# A Nanobody on the AlkB-Like Domain: Reading a Mixed Surface

## The problem at this site

How does one small binder satisfy a surface that is greasy in one place and charged a few steps away? The target is the alpha-ketoglutarate-dependent dioxygenase AlkB-like domain-containing protein from Triparma, perhaps shown here as a single domain. Its site combines oily helix residues, strands that can pair with a binder's backbone, and scattered charges of both signs. Each needs a different partner.

Structures and outcomes here are computed, not measured, and real binding may differ.

Numbers count sequentially along each chain as shown.

Target sequence: MMKNMNDPTSNLSQPIPGLFLIADFLTPDEESALIQNLLTESSPPFKLSNFNGPNFSKRWGVHCNLRDRRVNSPQHPLPSYLIELIEPKLSTLNNPKLQNWKMNEANAISYSKSQNHHLEDHVDDRFLSKEVICNLSLLGDCRMTFTRVKDSTKGLDKGKKGDEVKVLLKRRTLQVLTGEARYNYTHGIRNEDILGDERISITMRESPLTDNKK

Starting nanobody: QVQLVESGGGSVQAGGSLRLSCAASGYTSGIRVMGWFRQAPGKEREGVAALFTSSGTTYYADSVKGRFTVSLDNAKNTVYLQMNSLKPEDTALYYCAAIAPVRTGSGEVIRTPYWGQGTQVTVSA

A model of the two together, with the target as the first chain:
Amino acid sequence: MMKNMNDPTSNLSQPIPGLFLIADFLTPDEESALIQNLLTESSPPFKLSNFNGPNFSKRWGVHCNLRDRRVNSPQHPLPSYLIELIEPKLSTLNNPKLQNWKMNEANAISYSKSQNHHLEDHVDDRFLSKEVICNLSLLGDCRMTFTRVKDSTKGLDKGKKGDEVKVLLKRRTLQVLTGEARYNYTHGIRNEDILGDERISITMRESPLTDNKK
Amino acid sequence: QVQLVESGGGSVQAGGSLRLSCAASGYTSGIRVMGWFRQAPGKEREGVAALFTSSGTTYYADSVKGRFTVSLDNAKNTVYLQMNSLKPEDTALYYCAAIAPVRTGSGEVIRTPYWGQGTQVTVSA
Repeated sequence: MMKNMNDPTSNLSQPIPGLFLIADFLTPDEESALIQNLLTESSPPFKLSNFNGPNFSKRWGVHCNLRDRRVNSPQHPLPSYLIELIEPKLSTLNNPKLQNWKMNEANAISYSKSQNHHLEDHVDDRFLSKEVICNLSLLGDCRMTFTRVKDSTKGLDKGKKGDEVKVLLKRRTLQVLTGEARYNYTHGIRNEDILGDERISITMRESPLTDNKK
Repeated sequence: QVQLVESGGGSVQAGGSLRLSCAASGYTSGIRVMGWFRQAPGKEREGVAALFTSSGTTYYADSVKGRFTVSLDNAKNTVYLQMNSLKPEDTALYYCAAIAPVRTGSGEVIRTPYWGQGTQVTVSA
């Protein structure tokens, strides 16, 4: 098991290479203000979604059209309340992959344990997002399940046997997915791993911009 | 689908107290958050306090923390705002809000805030 204890980005240990956790990334007051903005902003609203779910979600920022290989202008720009909170804090982290990272897309997901919400295991699309993905946990804690994706190369299986790992994500924690954590593990949240009754998350990505001249 | 009725507003001298009430009716089983917002003349509406109905988790604006308390009576679907040590800058129209699901005309299910009509709080020096 690899630990990230000596990486200045992570202040929590965990067993998955490329996964960094920064506890107390937000203060309680910062968390409260962000949650209020998320819940009362009606453009966009939280919508019930079965994509990777069910859960309620909303989105801001660019939308990449894979069919046309174009980046469309957002219907909902990234909100200033998110950018102004997050970008200064990221600049204080000592991680080379974050130094040139700039979000242009975000989504928030609201989970209710009592409504059987969950997040299906998945790997974020390589075309729709560059390597680094940041995720904030708000309101409640969860355990995220990471499962190694098996590679198939002419009869060889490089995945670990019994390779499911649950990682605790406490409220106000920033999770940064890079490297193996980003590409070689699926991640998801089972309903029973929503601790308490409610959780809100915000995922922030840098979508690769497609040259419109093509 | 959700209707909210506020009460308890009025005029008070600085240092005084008021208790606001907000009763929810209609489709109340879907309400996940209840809370209070306020709007002073010429200012944007701002959040004051909120409560998640299932966990009891509360949130307060910095300007009211320690002076205001939000609480919920689940049996009555009523949220309260106890306002102590009132200051002239607390003068505003106070709105109750509830976050609940609604089905849109396109068939999507969204969560949206429902608002009451507001109750005036005036704090004189």

In the starting model, CDR2 covers the target's I35, L39 and L139, while CDR3 runs along its strand residues F46 to L48. Each round below changes the parent sequence, meaning the best design so far.

## R32K and I110L

Q: In CDR1, the binder's R32 forms a salt bridge with the target's E198. In CDR3, its I110 packs against the target's P45 and K47. What happens with R32K and I110L together?

A: A large predicted loss, so the parent sequence stays. The model no longer settles on a trustworthy placement, and no new contacts can be read. Lysine keeps the positive charge and leucine stays greasy, so the known contacts don't explain the size of the loss.

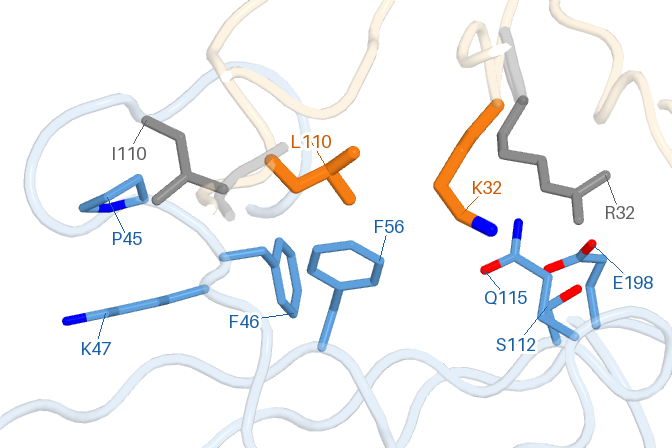
I110L and R32K near target residues P45, K47 and E198, with the old side chains gray, the new ones orange and the target's residues blue. Each close-up shows one of several predicted models, with close polar atoms joined by dashes; only those that persist from model to model count as bonds in the text.

## F52I, T57S and R111W

Q: CDR2's F52 packs against the target's I35, L39 and L139, and T57 also touches L139. CDR3's R111 pairs backbone to backbone with the target's F46, packs on F56 and hydrogen-bonds to S110 and Q115. How do F52I, T57S and R111W fare?

A: The calculation disfavors this trio, and the parent sequence is kept. The binder's position becomes uncertain, leaving no dependable contacts. One possible reason is that isoleucine lacks the broad aromatic ring that F52 lays on the greasy patch, but three substitutions came together and none can be singled out.

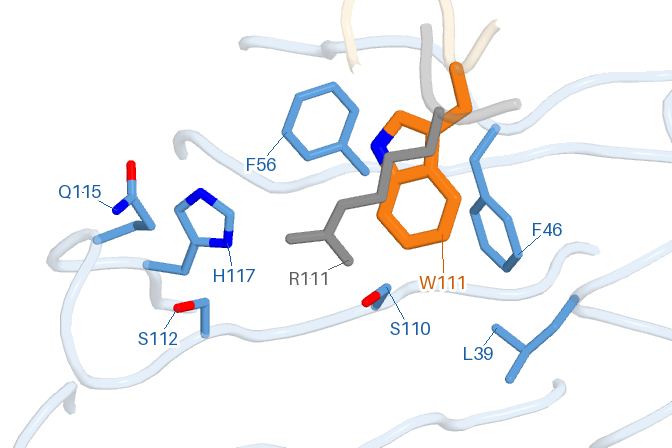
R111W near target residues F46, F56, S110 and Q115.

## V33L and E108L

Q: CDR1's V33 packs on the target's L39. CDR3's E108 packs on the target's K47 and forms a salt bridge with it. What do V33L and E108L do?

A: There is a predicted loss, and neither substitution is carried forward. Again the model offers no reliable pose. E108L removes a negative charge facing the positive K47, which probably hurts, though V33L may contribute too.

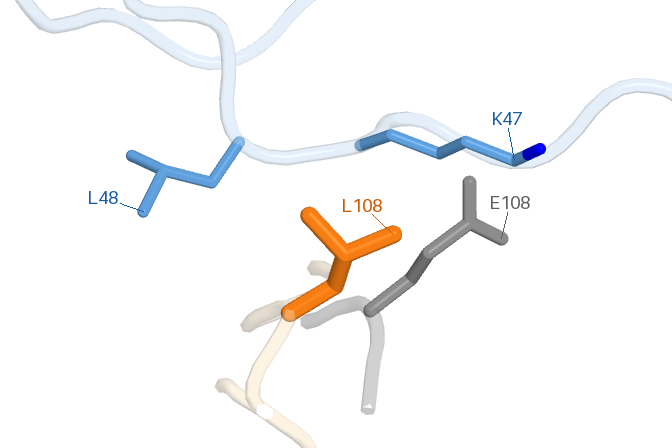
E108L near target residues K47 and L48.

## R32H, V109Q and I110L

Q: The parent sequence is still the starting design. Its R32 holds the target's E198 by a salt bridge, V109 pairs backbone to backbone with L48 while packing on L48 and F56, and I110 packs on P45 and K47. What follows from R32H, V109Q and I110L?

A: A predicted gain, and all three substitutions enter the parent sequence. H32 now hydrogen-bonds to the target's E198, while Q109 and L110 keep the contacts of the residues they replace. Elsewhere, the binder's R111 gains a salt bridge with E198, P113 packs on S42 and W115 on T40; S54 loses D197 and T57 loses L139. The new R111 salt bridge may help by answering E198's negative charge, but the gain belongs to the set.

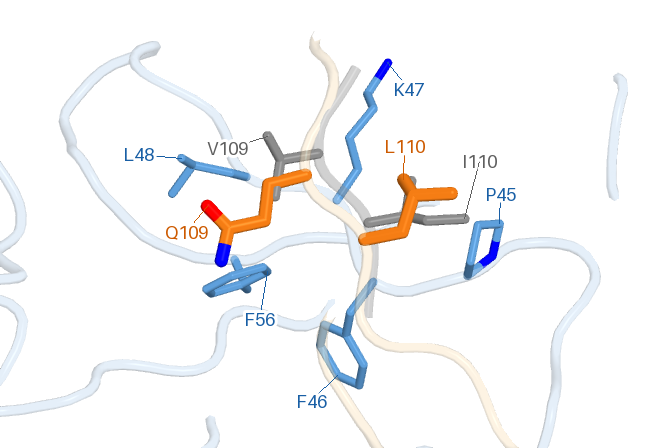
V109Q and I110L near target residues P45, K47, L48 and F56.

## Y59N and L110R

Q: CDR2's Y59 packs on the target's S32, I35 and L139 and hydrogen-bonds to R171. CDR3's L110 packs on P45 and K47. How does the model judge Y59N with L110R?

A: It predicts a large loss, and the parent sequence is unchanged. No pose is confident enough to show what N59 or R110 would touch. Arginine would bring a positive charge toward the target's K47, a likely source of repulsion, but Y59N could matter as much.

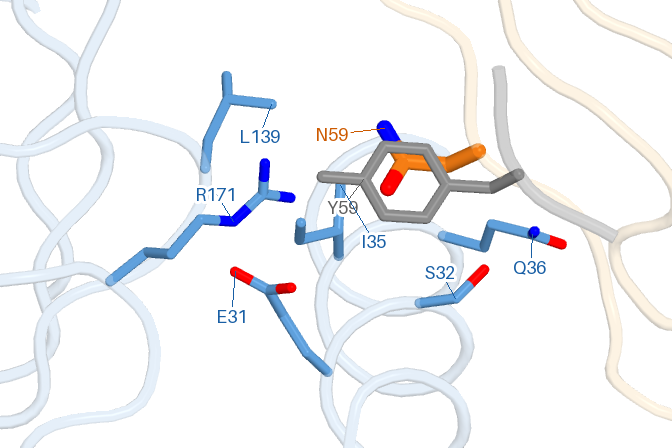
Y59N near target residues S32, I35, L139 and R171.

## F52L and Y59D

Q: The binder's F52 still rests on the target's I35, L39 and L139, and Y59 keeps its contacts with S32, I35, L139 and R171. What happens with F52L and Y59D?

A: The pair is strongly disfavored by the calculation and is dropped. The binder takes up a different pose: L52 packs on the target's S42 and P45, while D59 packs on K47 and L48 and its side chain hydrogen-bonds to L48's backbone. A short, charged aspartate probably cannot fill the greasy place that tyrosine held, though F52L shares the round.

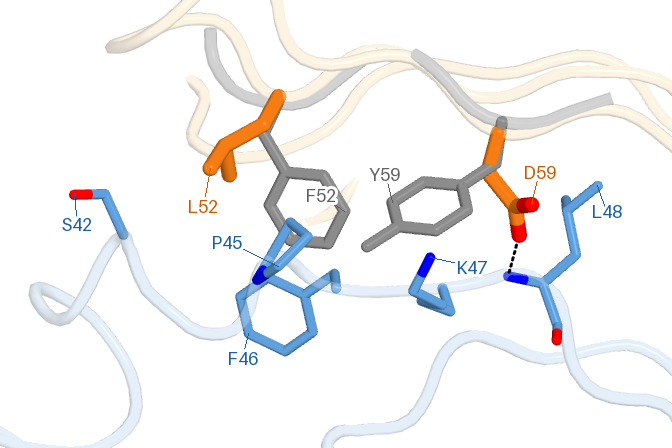
Y59D and F52L near target residues S42, P45, K47 and L48, with the old binder laid onto the new pose.

## T53V and P101V

Q: Neither T53 in CDR2 nor P101 in CDR3 has a steady contact with the target. Can T53V and P101V matter?

A: Yes, with a predicted gain, and both join the parent sequence. V101 now packs on the target's F56, a plausible greasy match; V53 still has no steady contact. Nearby, the binder's F52 gains packing on E198 and R111 on F46, while Q109 lets go of F56. The two effects are not separated.

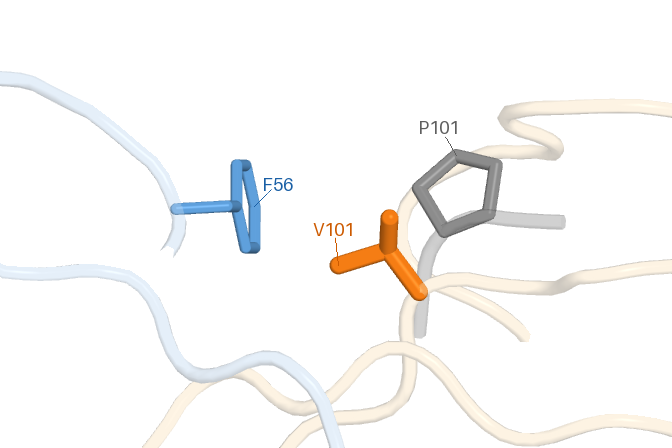
P101V near target residue F56.

## S54R and R111G

Q: CDR2's S54 only grazes the target's S112, S114 and Q115. CDR3's R111 pairs backbone to backbone with F46, packs on F46 and F56, and hydrogen-bonds to S110. What do S54R and R111G bring?

A: The calculation favors them, and both are carried forward. R54 hydrogen-bonds to the target's Q115 and packs on it, while G111 makes no steady contact. The pose shifts: E108 gives up its packing and salt bridge with K47 but gains a backbone pairing with L48. Y59 packs on I35, D62 packs on P28, and V101 loses F56. The longer, polar arginine probably suits Q115, but R111G and the shift cannot be separated from it.

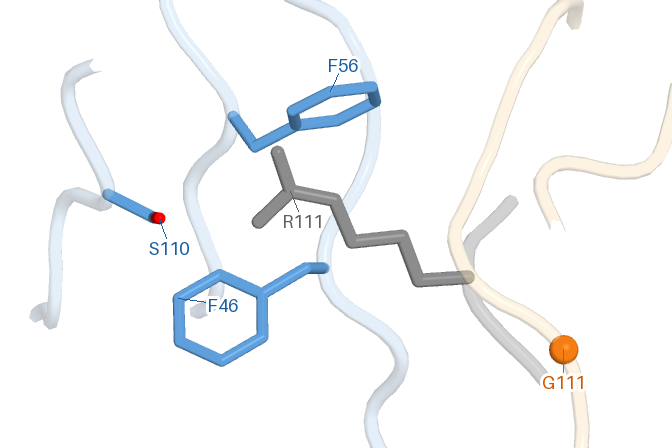
R111G near target residues F46, F56 and S110.

## R54S and Q109I

Q: In the shifted pose, the binder's R54 holds the target's Q115, and Q109 packs on P45 and K47. What if R54S and Q109I are made together?

A: A large predicted loss follows, so R54 and Q109 stay. S54 hydrogen-bonds to the target's S112, S114 and Q115, and I109 pairs by backbone with L48 while packing on L48 and F56. E108 regains its salt bridge with K47 and L110 packs on P45 and K47, but D62 loses P28 and E108 its contacts with L48. With so many contacts gained, the contact list alone doesn't explain the loss.

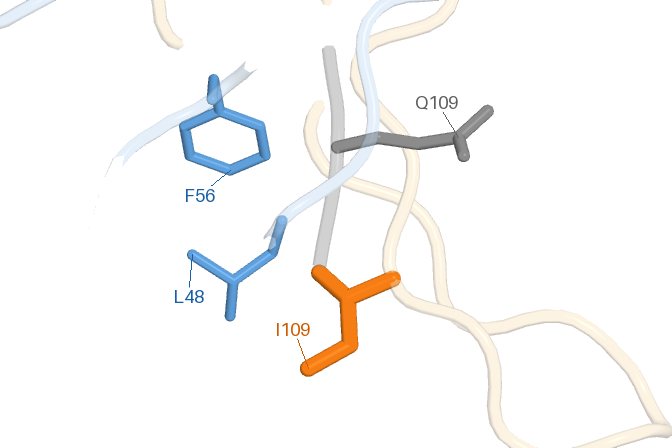
Q109I near target residues L48 and F56, with the old binder laid onto the new pose.

## F52I and S55Q

Q: CDR2's F52 now packs on the target's L139 and E198, and its neighbor S55 hydrogen-bonds to E198 and packs on it. How do F52I and S55Q score together?

A: Poorly: the model predicts a large loss, and the parent sequence remains. It finds no placement it trusts. Losing the aromatic ring at position 52 may again be costly, but S55Q also disturbs the contact with E198.

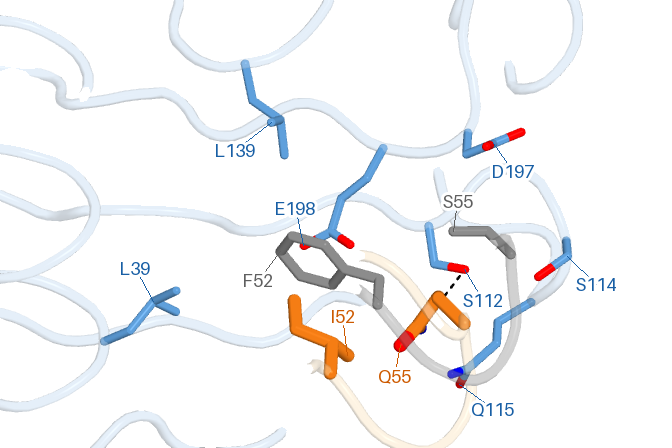
S55Q and F52I near target residues L139, D197 and E198.

## A50Y and T112H

Q: CDR2's A50 has no steady contact with the target, and CDR3's T112 hydrogen-bonds to S42. Do A50Y and T112H change the picture?

A: Hardly: the calculation sees about the same result, and the parent sequence is retained. Y50 packs on the target's L39, but H112 only brushes S42 and S55 loses its packing on E198. These gains and losses may roughly cancel.

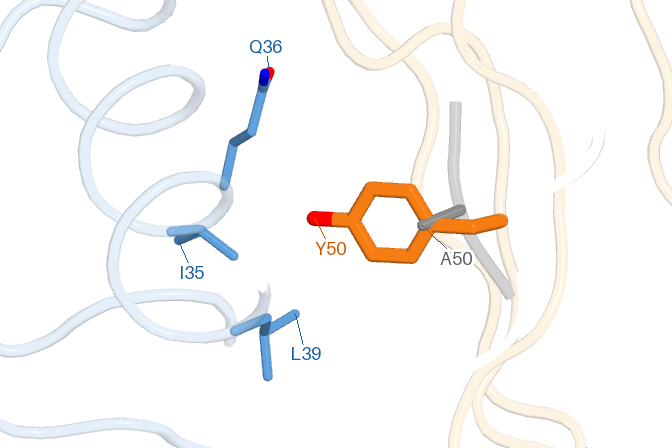
A50Y near target residues I35, Q36 and L39.

## L110I and T112Y

Q: Since the pose shift, the binder's L110 pairs backbone to backbone with the target's F46 and packs on F46 and F56. T112 hydrogen-bonds to S42. What do L110I and T112Y do here?

A: They bring a large predicted loss and are not kept. The pose is too uncertain to reveal new contacts. Isoleucine is as greasy as leucine, and nothing isolates the bulkier tyrosine, so the cause stays open.

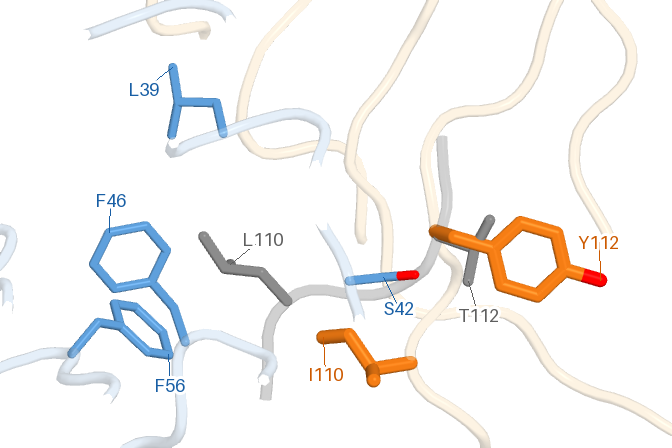
L110I and T112Y near target residues S42, F46 and F56, with the variant laid onto the earlier design's pose.

## S55T and S106P

Q: CDR2's S55 hydrogen-bonds to the target's E198 and packs on it, while CDR3's S106 makes only slight contact with K47. How are S55T and S106P judged?

A: The calculation strongly disfavors them, and the parent sequence holds. No reliable interface emerges. Threonine keeps the hydroxyl but is bulkier than serine, which may crowd the spot beside E198; S106P could equally be responsible.

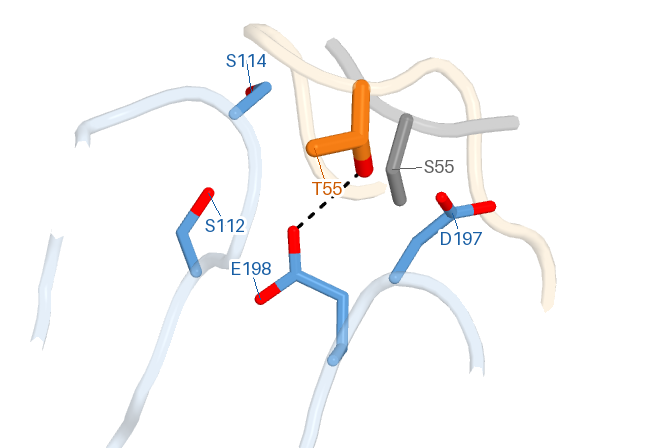
S55T near target residues S112, S114, D197 and E198.

## A50S and Y59R

Q: The binder's A50 still lacks a steady contact, and Y59 packs on the target's I35 and L139. What do A50S and Y59R change?

A: A predicted loss results, and neither is adopted. R59 keeps its packing on the target's I35 and L139, and its side chain adds hydrogen bonds to S32, including one to the backbone. S50 has no steady contact, and D62 loses P28. Arginine's charge may suit this greasy patch less well than an aromatic ring, despite the added hydrogen bonds.

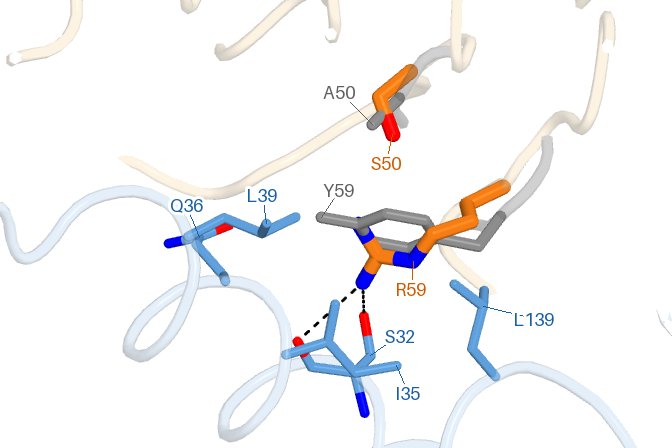
Y59R and A50S near target residues S32, I35, L39 and L139.

## A50G and E108K

Q: A50 remains without a steady contact, while CDR3's E108 pairs backbone to backbone with the target's L48 and packs on it. What is expected from A50G and E108K?

A: A large predicted loss, with the parent sequence left as it is. The model cannot place this variant confidently. K108 would put a positive charge near the target's K47, probably an unfavorable match, though A50G is not ruled out.

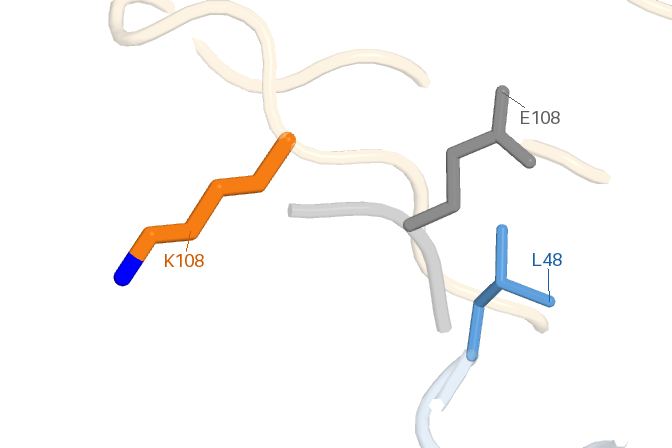
E108K near target residue L48, with the variant laid onto the earlier design's pose.

## The final design

The best design carries R32H, T53V, S54R, P101V, V109Q, I110L and R111G. It shows a large predicted gain over the start, with a confidently modelled interface.

Final nanobody: QVQLVESGGGSVQAGGSLRLSCAASGYTSGIHVMGWFRQAPGKEREGVAALFVRSGTTYYADSVKGRFTVSLDNAKNTVYLQMNSLKPEDTALYYCAAIAVVRTGSGEQLGTPYWGQGTQVTVSA

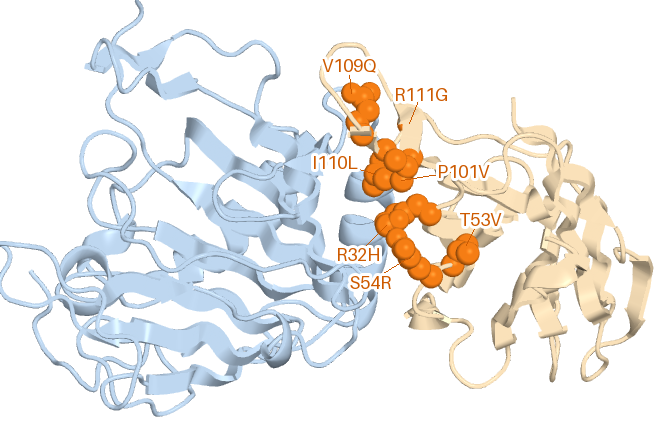
The whole final complex, with the target pale blue, the binder pale orange and the side chains that differ from the start as orange spheres.

## What this target wants from a binder

Q: Which positions carry the interface, and what does each need?

A: The predictions favor aromatic side chains at binder positions 52 and 59, facing the target's greasy L139, with Y59 also on I35. Every replacement tried at either position came with a predicted loss, though always alongside another substitution. Serine at 55 suits E198; the larger glutamine and threonine both came in disfavored pairs. At 54, arginine reaches Q115, and returning to serine coincided with a loss, but Q109I was present too.

In CDR3, backbone pairing with the target's L48 and F46 anchors the loop, with E108 and L110 making those pairings in the final model. Leucine at 110 packs on F46 and F56, and T112 reaches S42.

Q: What is best avoided?

A: The predictions advise against small or charged replacements for F52 and Y59, and against added positive charge near the target's K47. Keeping E108 looks prudent, since both leucine and lysine there came with losses. Position 50 offers no clear gain. Because most substitutions were tested in groups, these are leads to test one at a time, not settled rules.